# Side-chain changes in a minibinder against a DUF721 domain

A phenylalanine projects from a helix of the target, a DUF721 domain-containing protein from the Parcubacteria group, amid a mixture of hydrophobic and charged side chains. The starting design, a 94-residue minibinder, meets this surface mainly with its second and fourth helices. Every structure described here is computed, and every effect on binding is a judgement drawn from a predicted interface rather than a measurement.

Target sequence: MTKSLAEIMKLSRVGIDEFDVRYWVQRYVEGLLGGGVRCREVKGGRMVLVAESACLRQELYLLKEDLRVAVQQNTGYEAREIEVGYL

Starting binder sequence: SDKAFDELADKFMDAIISGEGFSALQDILVDFAELFEKSLEMLSKLIDFLESIVKAEKIPGLSKEELEILQEFLKKYISLIKDAKEKLAEEQNQ

Each trial changes one binder residue in the baseline, the best design so far, which is initially the starting design.

Trial 1. Leucine stands in place of Ile81, a fourth-helix residue resting against target Leu5 and Met9. The variant probably binds about equally well, by prediction. Leucine only grazes Leu5, and binder Tyr77 loses its hydrogen bond to target Ser12. Retaining a hydrophobic side chain may suffice here.

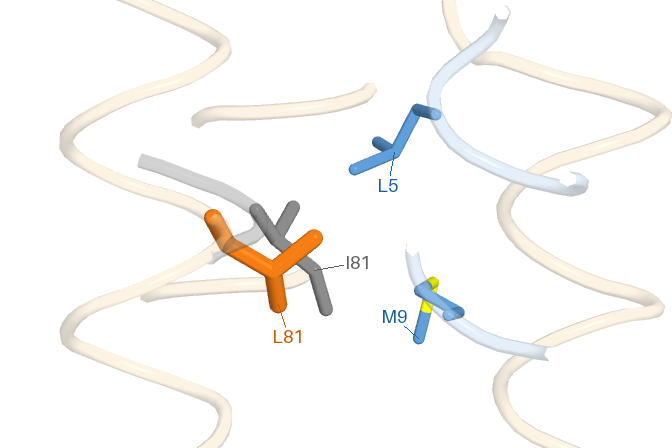
Leucine in place of Ile81 beside target Leu5 and Met9, with the old side chain gray, the new one orange and target residues blue. Throughout, dashed lines are the polar contacts of just the one model drawn; only those that persist from model to model count as bonds in the text.

Trial 2. Arginine takes the place of Glu34, which forms a salt bridge from the second helix to target Lys10. The modelled hold is neither tighter nor looser. Arginine merely brushes target Ala6, and binder Ile81 leaves target Leu5. The bridge appears dispensable, as solvent-exposed ion pairs often are.

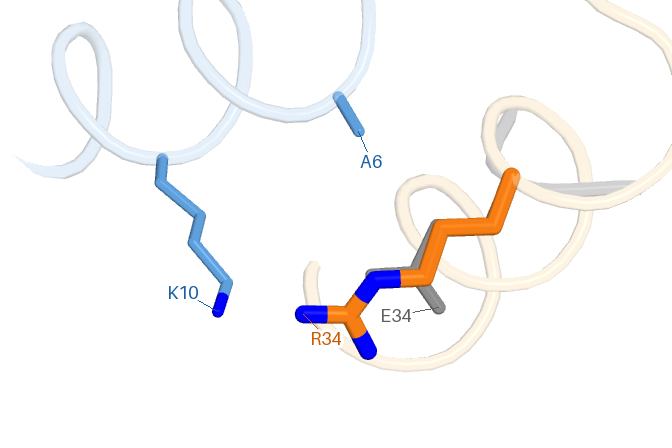
Arginine in place of Glu34, with target Ala6 and Lys10.

Trial 3. Aspartate replaces Glu66, which lies in the fourth helix against target Tyr23 and Arg27, pairing with the arginine's charge close to target Glu30. The variant shows a predicted loss in affinity. Aspartate keeps the bridge and the Tyr23 contact but no longer lies along Arg27, while binder Ser63 and Tyr77 lose their hydrogen bonds to the target. Charge alone seems insufficient, and reach may matter.

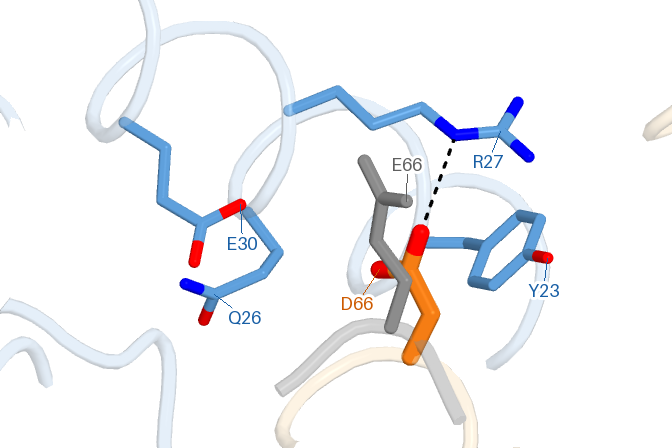
Aspartate in place of Glu66, with target Tyr23, Gln26, Arg27 and Glu30.

Trial 4. Methionine is put in place of Glu91, which scarcely reaches target Thr2 from the end of the fourth helix. Predicted affinity stays level with the baseline. Methionine finds no lasting partner, suggesting that this position lies outside the working interface.

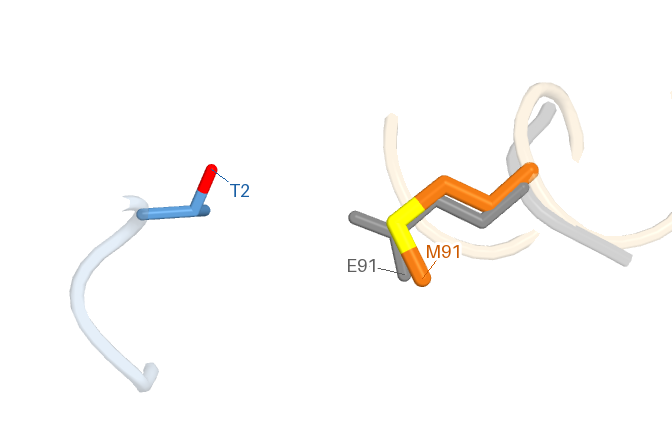
Methionine in place of Glu91, with target Thr2.

Trial 5. Aspartate is substituted for Ser63, a loop residue hydrogen-bonded to target Glu30. The computed outcome for binding is a decline. The bond disappears and two carboxylates become neighbours, so repulsion has probably replaced an attraction.

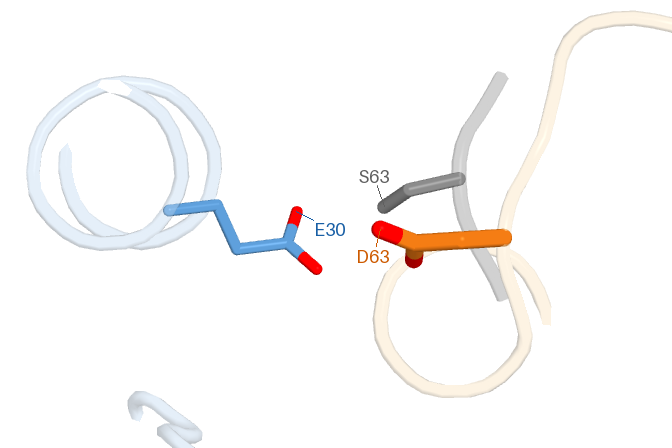
Aspartate in place of Ser63, with target Glu30.

Trial 6. Tyrosine stands in place of Glu66, the partner of target Tyr23 and Arg27. The predicted effect on binding is unfavorable. The ring contacts Tyr23 but forfeits the salt bridge; binder Glu65 also leaves target Arg38, and the Tyr77 hydrogen bond lapses. Together with the aspartate result, this suggests that glutamate's combination of length and charge suits the position.

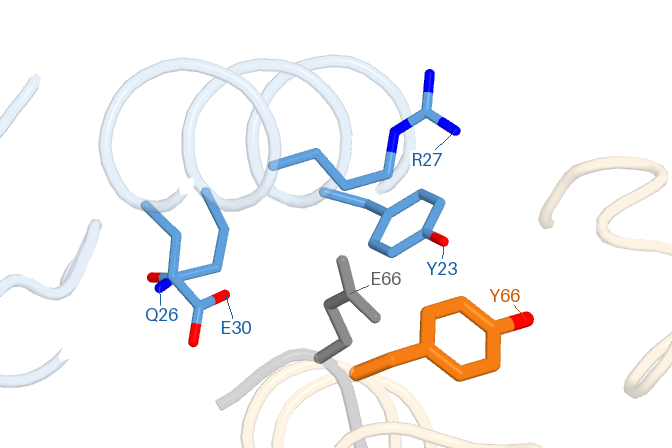
Tyrosine in place of Glu66, with target Tyr23, Gln26, Arg27 and Glu30.

Trial 7. Aspartate replaces Phe22, a second-helix residue that nestles against target Phe19, Asp20 and Tyr23 and hydrogen-bonds to Asp20 through its backbone. The variant is predicted to bind far worse. No reliable bound arrangement emerges, so new contacts cannot be assigned. Exchanging an aromatic ring for a negative charge beside Asp20 plausibly costs burial and adds repulsion.

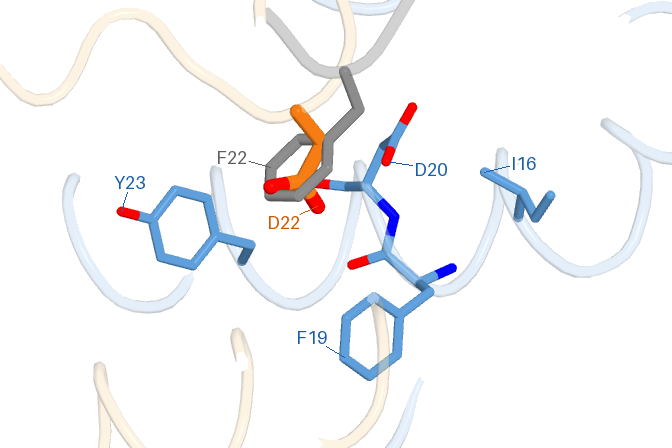
Aspartate in place of Phe22, with target Ile16, Phe19, Asp20 and Tyr23.

Trial 8. Arginine takes the place of Ile69, which sits in the fourth helix among target Phe19, Arg22, Tyr23 and Gln26. The modelled hold is much looser, and the binder's placement becomes uncertain. A long, charged side chain probably fits this enclosed space poorly, especially beside another arginine.

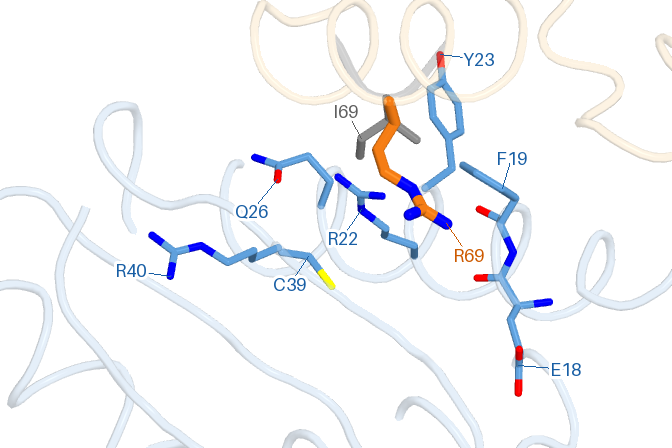
Arginine in place of Ile69, superposed on the baseline pose, with target residues including Phe19, Arg22, Tyr23 and Gln26.

Trial 9. Threonine is put in place of Phe73, a fourth-helix neighbour of target Phe19. A large loss in affinity is predicted, with no dependable model of the complex. The small, polar threonine presumably cannot cover the target's ring as phenylalanine does.

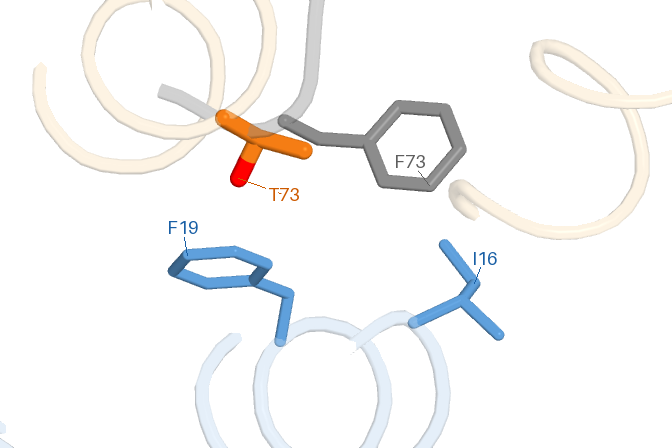
Threonine in place of Phe73, with target Ile16 and Phe19.

Trial 10. Lysine is substituted for Glu72, which flanks target Phe19 and forms a salt bridge with target Arg22. Predicted affinity falls steeply, and the binder has no settled position. Reversing the charge likely turns attraction to Arg22 into repulsion at the centre of the site.

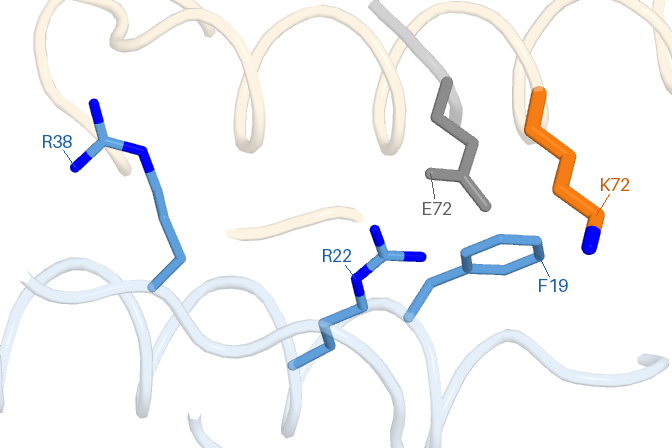
Lysine in place of Glu72, with target Phe19, Arg22 and Arg38.

Trial 11. Asparagine stands in place of Glu91, at the fringe near target Thr2. The computed outcome is essentially no change in binding. Like methionine, asparagine makes no persistent contact. Binder Asp27 loses its bridge to target Arg13, and Ile81 its contact with target Leu5, apparently at little cost.

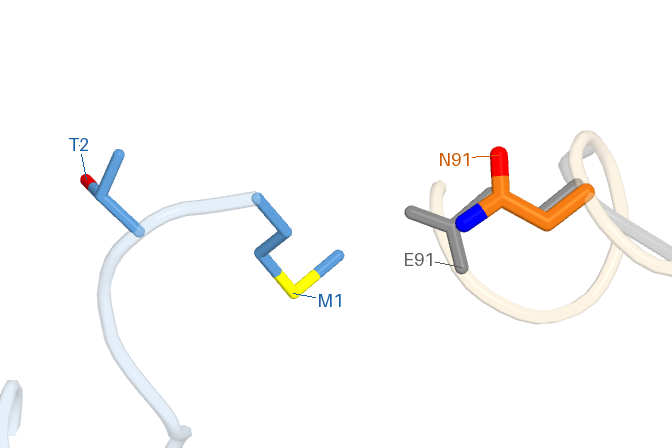
Asparagine in place of Glu91, with target Met1 and Thr2.

Trial 12. Glutamine replaces Tyr77, which leans on target Met9 and hydrogen-bonds to target Ser12. The predicted effect is roughly neutral. Glutamine hardly meets Met9, and binder Gln26, Ala33 and Glu37 give up interactions with target Arg13, Met9 and Leu5, respectively. The contacts do not explain why these losses are tolerated.

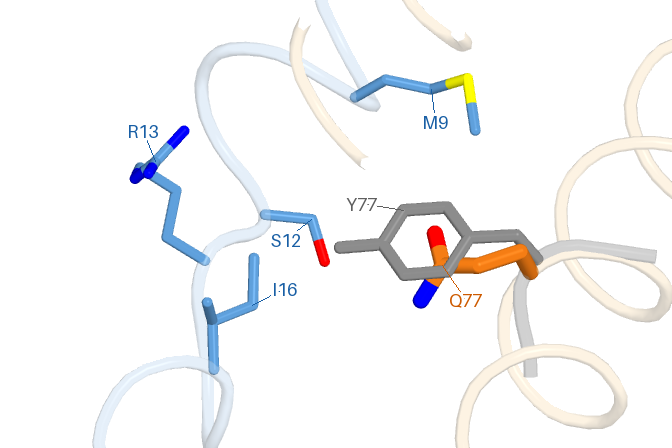
Glutamine in place of Tyr77, with target Met9, Ser12, Arg13 and Ile16.

Trial 13. Serine takes the place of Gly21, a loop residue in slight contact with target Asp20. The variant is expected to bind about as well as the baseline. Serine is equally marginal, so there seems to be room for a small side chain. Binder Gln26 no longer lies against target Arg13, and the Tyr77 hydrogen bond is again absent.

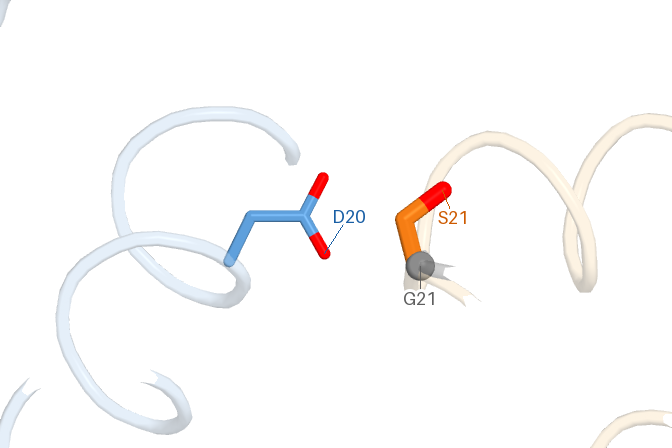
Serine in place of Gly21, with target Asp20.

Trial 14. Aspartate is put in place of Ala84, which faces target Leu5 from the fourth helix. The predicted hold is far looser, and no trustworthy pose results. A carboxylate pressed against leucine would shed water without gaining a partner, and its extra bulk may compound the cost.

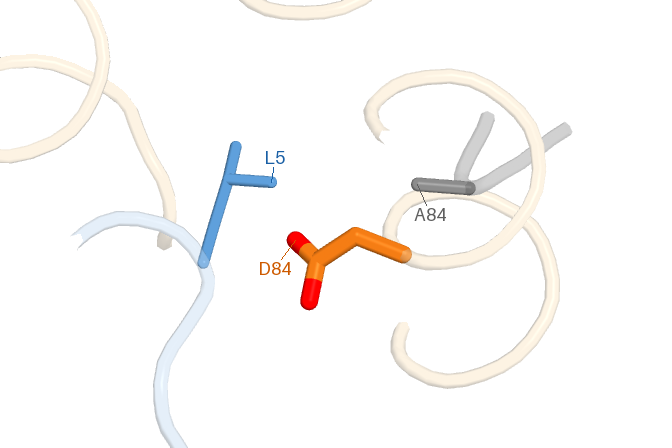
Aspartate in place of Ala84, with target Leu5.

Trial 15. Phenylalanine is substituted for Ile69, amid target Phe19, Arg22, Tyr23 and Gln26. The variant shows a large predicted loss in affinity and cannot be placed with confidence. Since a hydrophobic ring fares as poorly as arginine, size and shape are the likely constraints.

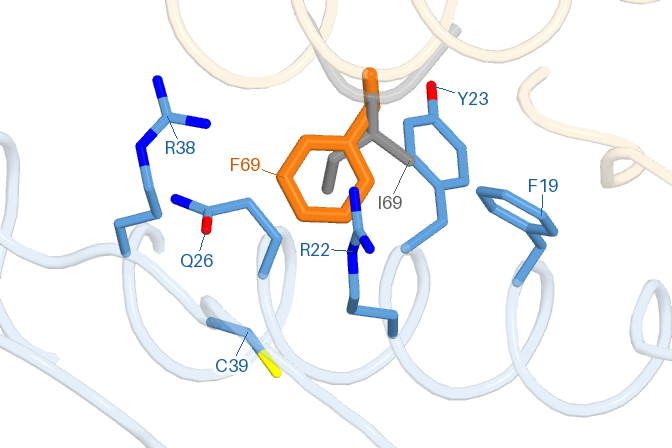
Phenylalanine in place of Ile69, with target residues including Phe19, Arg22, Tyr23 and Gln26.

Trial 16. Arginine stands in place of binder Gln26, which hydrogen-bonds from the second helix to target Arg13 and the backbone of target Met9, and lies against Arg13 and Ile16. Predicted affinity rises, and the variant becomes the baseline. Arginine keeps only the Ile16 contact. Binder Lys76 and Tyr77 now meet target Val14, while the bridge from Asp27 to Arg13 and the Tyr77 hydrogen bond disappear. The target loop may shift, trading polar contacts for burial of its valine.

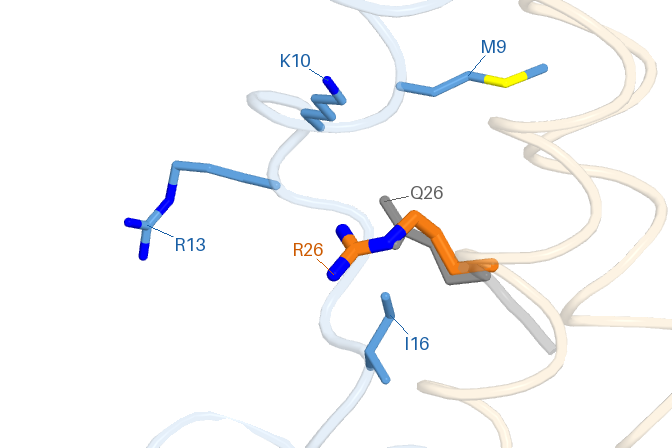
Arginine in place of binder Gln26, with target Met9, Lys10, Arg13 and Ile16.

Trial 17. With Arg26 retained, glycine replaces Glu65, which rests in the fourth helix against target Gln26 and Arg38, close to the like charge of target Glu30. The computed outcome is a large improvement, and the change is kept. Glycine only skims those residues, and binder Glu66 stops lying along target Arg27 but keeps its salt bridge. Relief of repulsion or crowding probably outweighs the lost contacts.

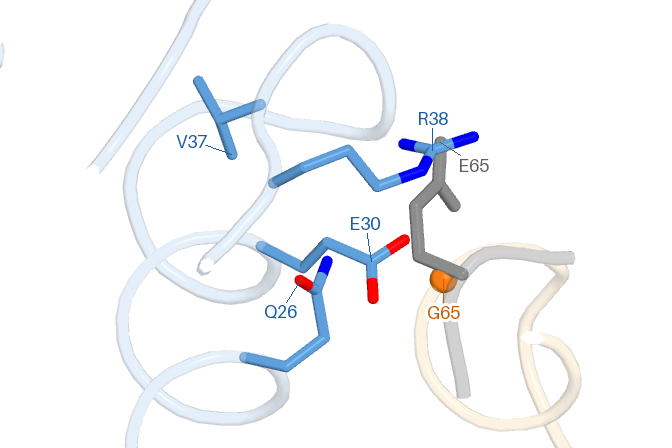
Glycine in place of Glu65, with target Gln26, Glu30, Val37 and Arg38.

The best design overall carries arginine in place of Gln26 and glycine in place of Glu65. Its interface is modelled with confidence, and it is predicted to bind far better than the starting design.

Final binder sequence: SDKAFDELADKFMDAIISGEGFSALRDILVDFAELFEKSLEMLSKLIDFLESIVKAEKIPGLSKGELEILQEFLKKYISLIKDAKEKLAEEQNQ

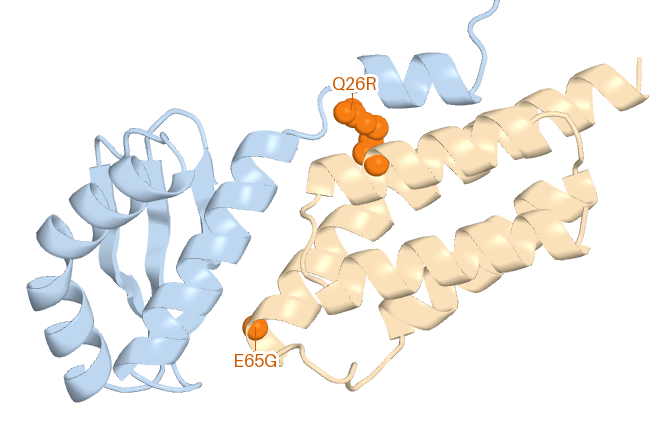
The final complex, with the target pale blue, the binder pale orange and the changed positions as orange spheres.

The predictions favor a binder that encloses target Phe19 with aromatic rings at positions 22 and 73, a compact hydrophobic residue such as isoleucine at 69, and a glutamate at 72 paired with target Arg22. Toward target Leu5, they favor a small, nonpolar residue at binder position 84. Near target Arg27 and Glu30, the preferred binder residues are glutamate at 66, a neutral hydrogen-bond donor at 63 and glycine at 65, while arginine at 26 is favored beside target Ile16. Binder positions 21, 34, 77, 81 and 91 tolerate the substitutions tried. The features to avoid are extra bulk at 69, positive charge facing target Arg22, and carboxylates against target Leu5 or the aromatic patch, or added beside target Glu30.